# Tuning a nanobody against a GIY-YIG domain protein

A site built from both strands and helices asks a binder to do two things at once: pair with exposed backbone groups that would otherwise bond to water, and fit among nonpolar and charged side chains. The target here, a bacterial GIY-YIG domain-containing protein, presented such a surface to a 119-residue nanobody.

Target sequence: MFYTYILASKRNGTLYIGVTNNLERRIYEHKNNLIPGFTLKYNIYLLVYYEQIPEINTAIKREKQLKKWNRKWKLDLIERVNPNWNDLSLNWIPASAGMTERENDNGIGF

Starting nanobody: QVQLQESGGGLVQPGGSLRLSCAASGFIFSNYAMSWVRQAPGEGREWVSTIFDPNDFIYYADSVKGRFTIARDNVKNTLYLLMDSLKSDDTAVYYCARQVVGRPNGFYWGQGTQVTVSS

Here is the predicted structure of the unmutated complex.
């Protein structure tokens, strides 16, 4: 399973769009300053939106599509499912510290 | 509360066609990407197709490209899967699915509809 995701610095803040095969680990890495670059420079750490896409080339294509959108379209996308700009990672099982969830197990939850 | 109910499954001969429907309620249907997922006996779940609103971005698994068409009716809150040129390998229970926001592997599922392709 792959994920296209949007980070924000704050409500209506600076946005970052990425793709990963492990969303929990990637968010942990962002929040702990383990990824150099744009998000570290601008303190962009809130997970405000994500999509699950089963195929990597499709996920990359979606990421590129979202990156080309104007800001208004990105904000509308976020607010359709997360109108309060909640950090969607706060209610997860704690990130990879001590967690043993298998990423290549496609046991998609019921 | 989120409710998803699939229908339209049945027994069909190879080369035949079916249209599956998924009635959705308890959420603003047009705000969410919607998926079809199938599970054949003794196999894991296969993601068949996803339609993302409003941008006409659509995913199809390679096994169904050119044969299946995903569609949605945001007025009727209904998701469709139009299946053509059916093969025995398409035999499965087909589920309608929506992501649980805030849970990376969480989905709402319907009860599924059985599709059986047999001569």
């Amino acid at each position: 399973m792959f994920y296209t995701y949007i980070l924000a610095s704050k409500r209506n803040g600076t946005l970052y769009i990425g793709v990963t095969n492990n969303l929990e680990r990637r968010i942990y890495e962002h929040k702990n300053n383990l990824i150099p670059g744009f998000t570290l420079k601008y303190n962009i750490y809130l997970l405000v939106y994500y999509e699950q896409i089963p195929e990597i080339n499709t996920a990359i294509k979606r990421e590129k599509q979202l990156k080309k959108w104007n800001r208004k379209w990105k904000l509308d996308l976020i607010e359709r499912v997360n109108p309060n700009w909640n950090d969607l990672s706060l209610n997860w099982i704690p990130a990879s510290a001590g967690m043993t969830e298998r990423e290549n197990d496609n046991g998609i939850g019921f | 509360q989120v409710q998803l109910q699939e229908s339209g499954g049945g027994l069909v001969q190879p080369g035949g066609s079916l249209r599956l429907s998924c009635a959705a309620s308890g959420f603003i249907f047009s705000n969410y990407a919607m998926s079809w997922v199938r599970q054949a006996p003794g196999e894991g779940r296969e993601w068949v197709s996803t339609i993302f609103d409003p941008n006409d971005f659509i995913y199809y698994a390679d096994s169904v490209k050119g044969r299946f068409t995903i569609a949605r009716d945001n007025v009727k809150n209904t998701l469709y899967l139009l299946m053509d040129s059916l093969k025995s390998d398409d035999t499965a229970v087909y589920y309608c699915a929506r992501q649980v926001v805030g849970r990376p592997n969480g989905f709402y599922w319907g009860q599924g509809t059985q599709v059986t392709v047999s001569s």

All structures and outcomes were computed rather than measured, with each effect judged by comparing predicted interfaces. Every variant was made from the best design so far, called the reference, and compared with it. Numbering is sequential along each chain and follows no antibody scheme.

In the starting model, the nanobody's first binding loop, CDR1, met target R80 and V81. CDR2 lay against the helix bearing target T58, K61 and R62, while CDR3 ran along the strand containing target Y50 and Q52.

## N31D and N55G

The first variant replaced two asparagines. Binder N31, which rested against target R80 and hydrogen-bonded to its backbone, became aspartate, and binder N55, which lay on target W69, became glycine. Against the target, this form was predicted to perform far worse than the reference.

It could not be placed reliably, so there were no new contacts to interpret, and neither change could be blamed alone.

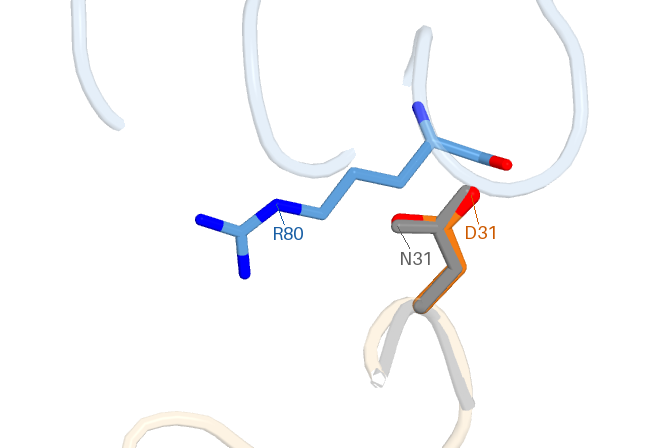
The N31D site near target R80, with the variant laid onto the earlier pose, the old side chain in gray, the new one in orange and the target in blue. Dashes in these pictures mark polar contacts in a single prediction; the description keeps to bonds found in a majority of the models.

## Q99E

Binder Q99 in CDR3 leaned on target Y50 and hydrogen-bonded to its backbone. Incorporating Q99E was predicted to reduce affinity sharply.

No dependable binding arrangement emerged. Glutamate has nearly the shape of glutamine, but it is charged and its side chain cannot donate a hydrogen bond, which probably made it a poor partner for the strand's carbonyl oxygens.

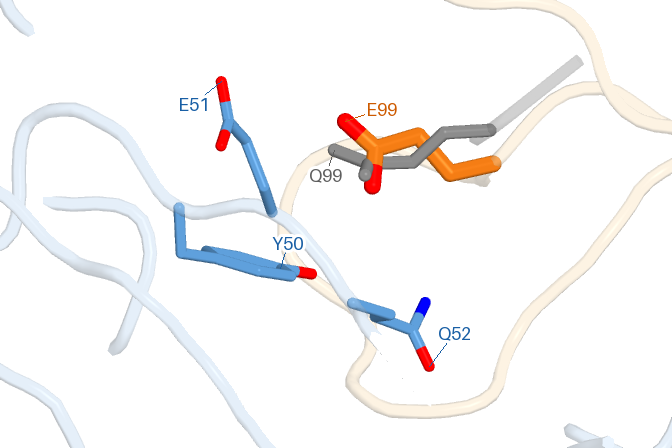
Q99E beside target Y50, E51 and Q52.

## F52Y

Binder F52 in CDR2 sat against target E51, I53 and R62, and tyrosine added a hydroxyl to its ring. The F52Y variant was expected to bind more avidly than the reference, and it became the new reference.

The nanobody shifted, with the ring keeping E51 and I53, leaving R62 and gaining a hydrogen bond to the backbone of target Q52. The hydroxyl plausibly supplied a polar anchor at little cost in packing.

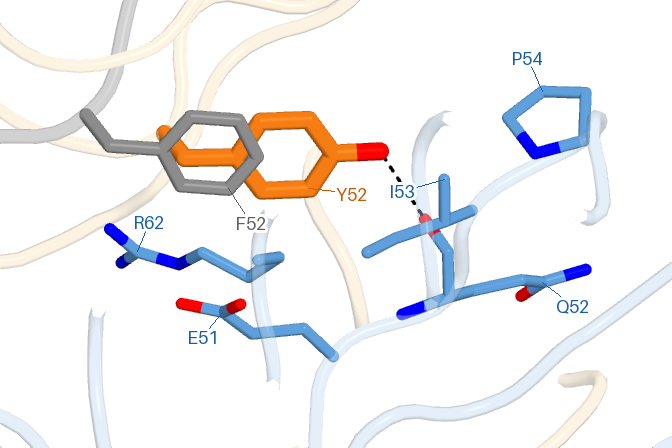
F52Y among target E51, Q52, I53, P54 and R62.

## Q99E with Y52 in place

In the new reference, binder Q99 still lay against target Y50, though without its hydrogen bond. The model gave reason to expect that Q99E would make binding much weaker.

Again the complex was too uncertain to read. Since there had been no hydrogen bond to lose, the likelier problem was a negative charge pressed against the strand, near target E51.

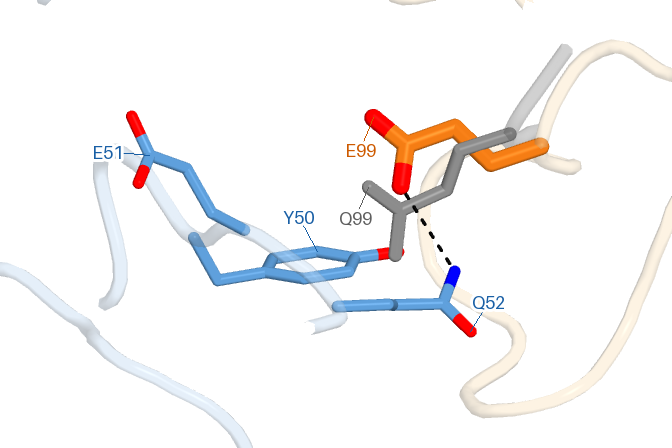
Q99E with target Y50, E51 and Q52.

## G106I

Binder G106 in CDR3, which had no lasting contact with the target, became isoleucine. On this prediction, G106I would make binding far weaker.

The variant found no convincing position on the target. A branched, nonpolar side chain may have disturbed the loop, but the contacts offered no explanation.

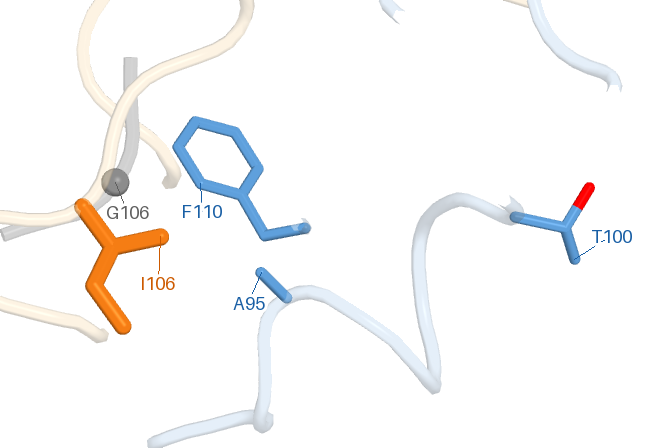
G106I with target A95, T100 and F110.

## A33P and D53T

Binder A33 in CDR1 made no consistent contact, whereas binder D53 in CDR2 formed a salt bridge with target R80. They became proline and threonine, respectively. In silico, the variant's affinity improved over the reference, and both changes were carried forward.

P33 grazed target Y49, and the backbone of T53 hydrogen-bonded to target R62. The salt bridge was gone, but R80 now bonded to the backbone of binder S30. The loops may have settled more favorably, although this variant alone could not divide the credit.

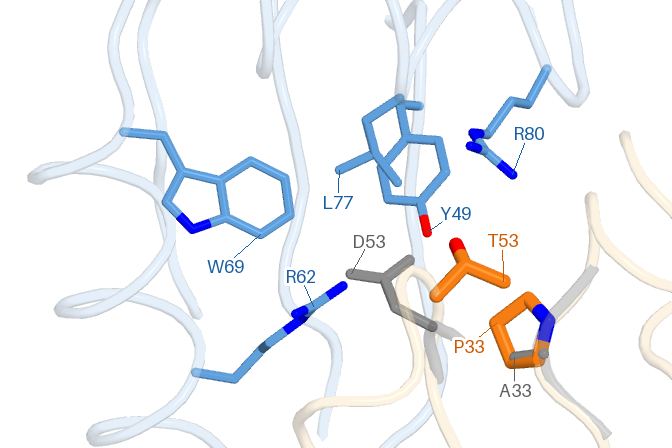
D53T and A33P with target Y49, R62, W69, L77 and R80.

## N105G

Binder N105 in CDR3 hydrogen-bonded to target Y3. The N105G form was predicted to perform on a par with the reference, which was retained.

The glycine backbone bonded to target Q52, while neighboring binder P104 gained contact with target L23 and lost its backbone bond to Y3. These exchanges seemed to cancel out.

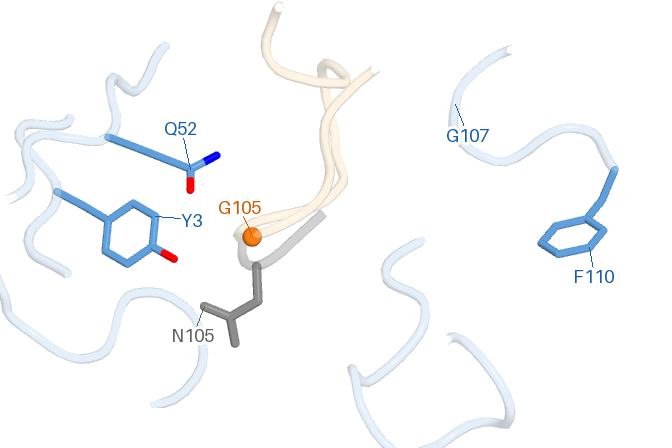
N105G with target Y3, Q52, G107 and F110.

## T53D

Binder T53, whose backbone bonded to target R62, was returned to aspartate while P33 stayed. Incorporating T53D was computed to reduce affinity greatly.

The aspartate held no stable contact, not even its former salt bridge. Binder S30 lost its bond to target R80, and binder P54 came away from target W69. Position 53 therefore mattered in its own right, at least alongside P33, perhaps because a charged side chain there unsettled the loop.

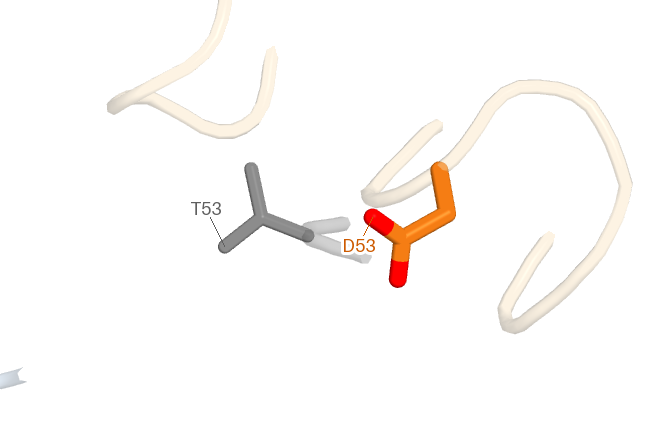
T53D, with the old binder laid onto the new pose and no target residue near enough to draw.

## V100M

Binder V100 in CDR3 only brushed target Y50. The V100M variant was expected to bind about as well as the reference and was not kept.

The methionine backbone bonded to Y50, binder Q99 bonded to the backbone of target Q52, and binder R103 formed a salt bridge with target E101. The longer side chain itself found no partner, which may explain why it brought no advantage.

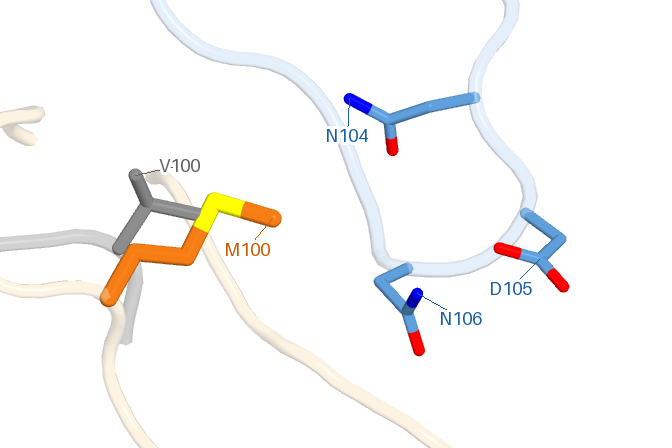
V100M with target N104, D105 and N106.

## T53S

Serine removed a methyl group from binder T53, the backbone partner of target R62. The computation suggested that T53S made binding neither stronger nor weaker, so threonine stayed.

S53 preserved the backbone bond, and binder N31 gained a hydrogen bond to target R80. Taken with the aspartate result, this implied that a small, neutral hydroxyl side chain suited the position and that the methyl was dispensable.

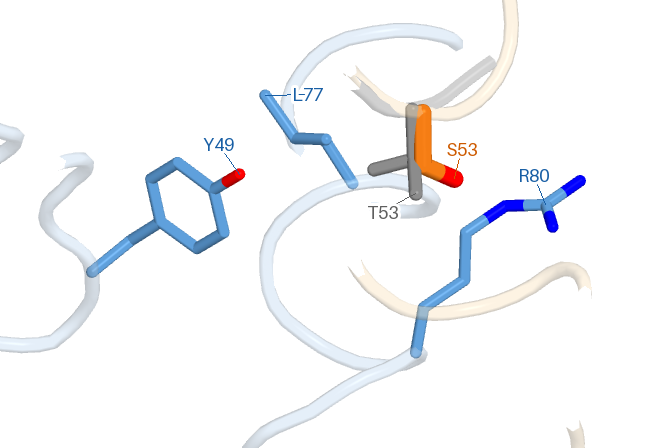
T53S with target Y49, L77 and R80.

## Q99K and V100Y

Binder Q99, resting on target Y50, became lysine, and binder V100, in faint contact with the same residue, became tyrosine. On this prediction, the pair would make binding much weaker.

K99 lay against target Y50 and Q52 and bonded to the Y50 backbone, while Y100 skimmed target Y50 and D105. However, the nanobody moved. Although binder P104 reached target L23, binder V101 left target L88, and the backbones of binder G102 and P104 lost their bonds to target Y50 and Y3, respectively. One or both larger side chains probably pushed CDR3 out of alignment.

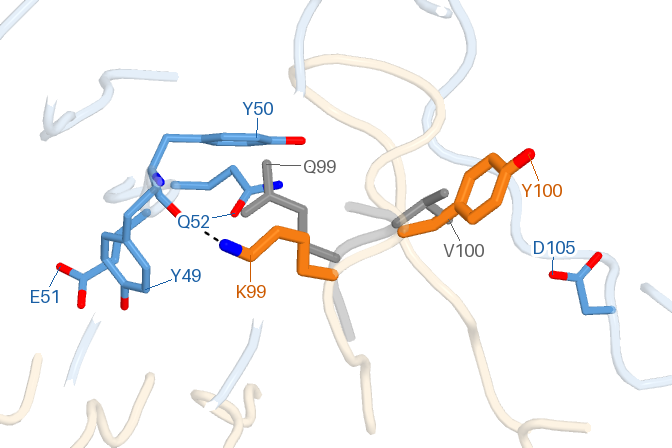
Q99K and V100Y with target Y49, Y50, E51, Q52 and D105.

## Y52G

Binder Y52, which covered target E51 and I53 and bonded to the backbone of target Q52, became glycine. In silico, the variant's affinity declined steeply relative to the reference.

No trustworthy complex remained. Glycine removed both ring and hydroxyl and may also have loosened CDR2, consistent with tyrosine serving as an anchor.

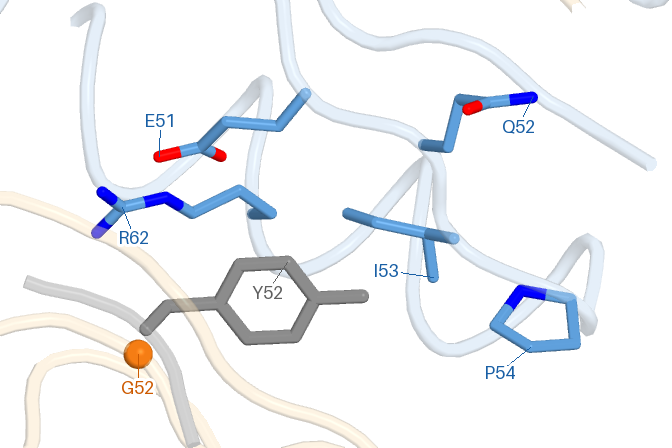
Y52G among target E51, Q52, I53, P54 and R62.

## R103G

Binder R103 in CDR3 bonded to target Y50 through its backbone and formed a salt bridge with target D105. In the model, the R103G form performed about as well as the reference and was not adopted.

Glycine kept the backbone bond, and binder Q99 gained one to the backbone of Y50. The salt bridge apparently added little, as is common for ion pairs exposed to water, or else the new bond offset its loss.

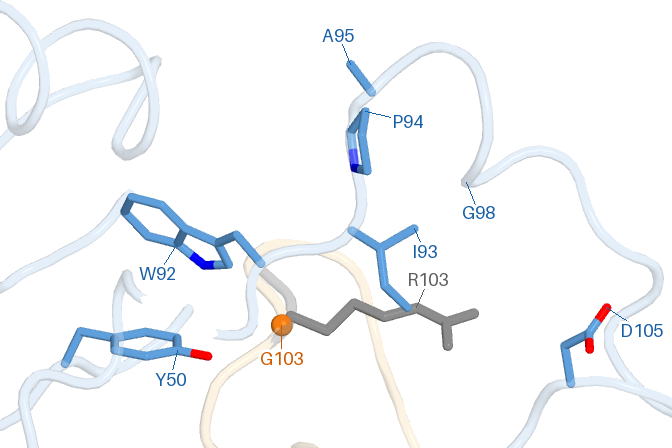
R103G with target residues including Y50, W92 and D105.

## N31D and D56G

Binder N31, which lay on target R80 and bonded to its backbone, became aspartate. Binder D56, at the fringe of target R62 and Q65, became glycine. Incorporating both was predicted to reduce affinity severely.

D31 stayed against R80 but traded the backbone bond for a salt bridge, and G56 made no regular contact. Both variants containing N31D had now fared badly, yet each also put a glycine into CDR2, so added flexibility was an equally possible cause.

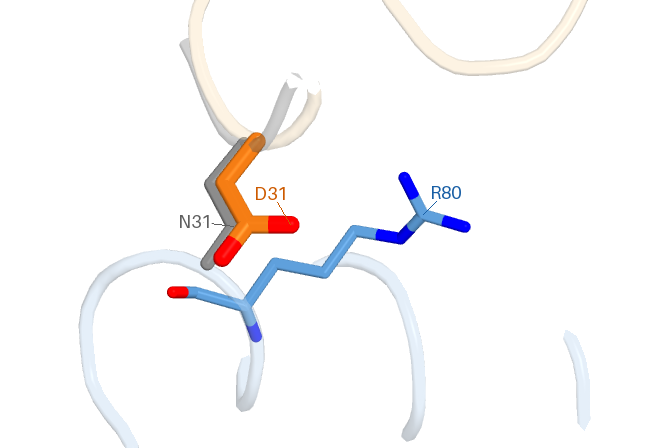
N31D beside target R80.

## F57W

Binder F57 in CDR2 spread across target T58, K61, R62 and Q65. The F57W variant was expected to bind less avidly than the reference.

Tryptophan retained T58, R62 and Q65 but lost K61. Its larger ring system probably fitted this helical surface less closely than the compact phenyl ring.

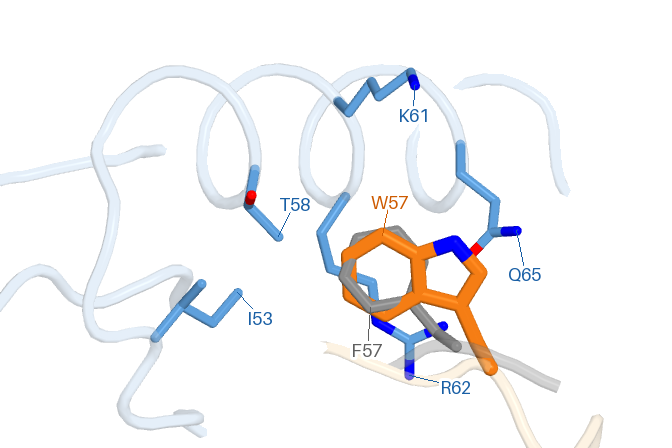
F57W with target I53, T58, K61, R62 and Q65.

## N31Y

Binder N31, in contact with target R80 and bonded to its backbone, was next changed alone, to tyrosine. There was reason to expect that N31Y left binding about the same, and the reference stood.

The ring lay against R80 without the hydrogen bond, the pose moved, and binder S30 lost its own bond to R80. Aromatic packing on arginine may have compensated, suggesting that these bonds were replaceable.

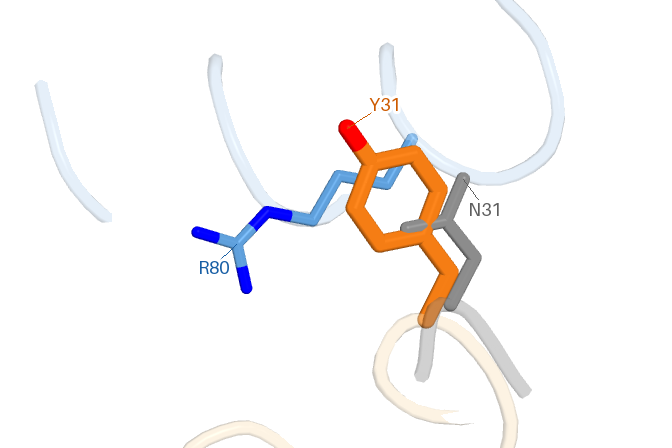
N31Y beside target R80.

## G106E

Binder G106, by now in slight contact with target D105, became glutamate. On this prediction, G106E would make binding stronger, and the variant became the reference.

E106 had no persistent target partner, but the nanobody repositioned. Binder Y52 gained packing against target Q52, and binder Q99 exchanged its packing on target Y50 for hydrogen bonds to that residue's backbone and to Q52. Binder P104 lost its backbone bond to target Y3. The benefit was thus probably indirect. The loop may have accommodated a flexible, polar side chain more easily than isoleucine, although the two were tried in different references.

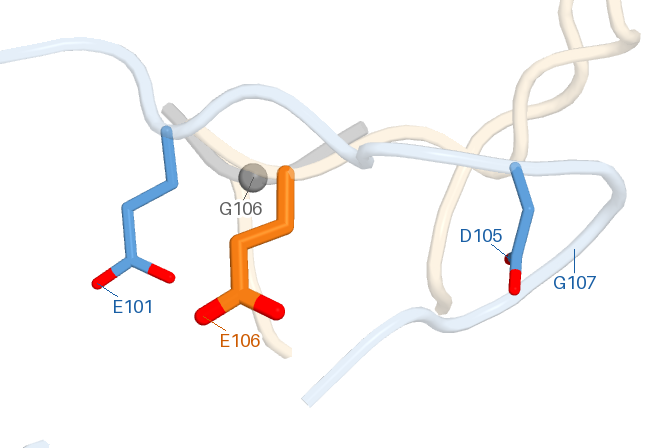
G106E with target E101, D105 and G107.

## The resulting design

The best design carried A33P, F52Y, D53T and G106E. It was predicted to bind far better than the starting nanobody, and its interface was modelled with confidence.

Final sequence: QVQLQESGGGLVQPGGSLRLSCAASGFIFSNYPMSWVRQAPGEGREWVSTIYTPNDFIYYADSVKGRFTIARDNVKNTLYLLMDSLKSDDTAVYYCARQVVGRPNEFYWGQGTQVTVSS

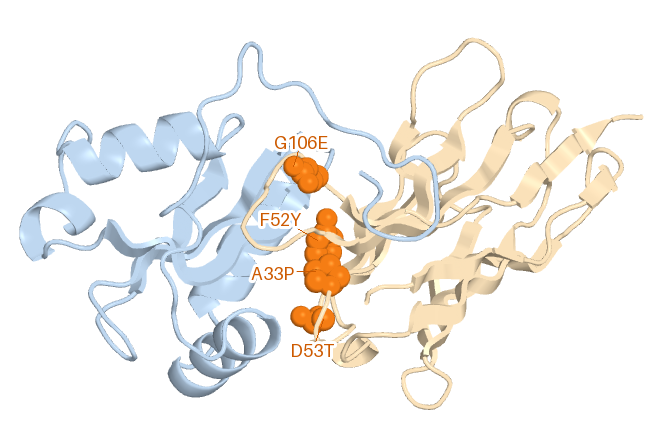
The whole final complex, with the target in pale blue, the binder in pale orange and the side chains that differ from the start as orange spheres.

## What this target wants from a binder

The predictions favored a close fit to the target strand from Y50 to I53. Binder position 52 did best with tyrosine, which combined ring packing with a hydrogen bond, and position 99 with neutral glutamine. Binder residues 100 to 104 gripped the strand largely through their backbone, with V101 and P104 adding nonpolar contact nearby, and single changes at 100, 103 and 105 were tolerated.

Toward the helices, the models preferred phenylalanine to tryptophan at binder position 57, favored threonine or serine at 53 alongside P33, and accepted asparagine or tyrosine at 31. At binder position 106, glutamate was favored despite making no steady contact.

The changes to avoid, on these predictions, were glutamate at 99, aspartate at 53 with P33 present, glycine at 52 and isoleucine at 106. Q99K with V100Y, and N31D with glycine at 55 or 56, were disfavored as pairs. Overall, a salt bridge was a poor guide to predicted affinity, and the favored designs kept their aromatic contacts and held CDR3 aligned with the target strand.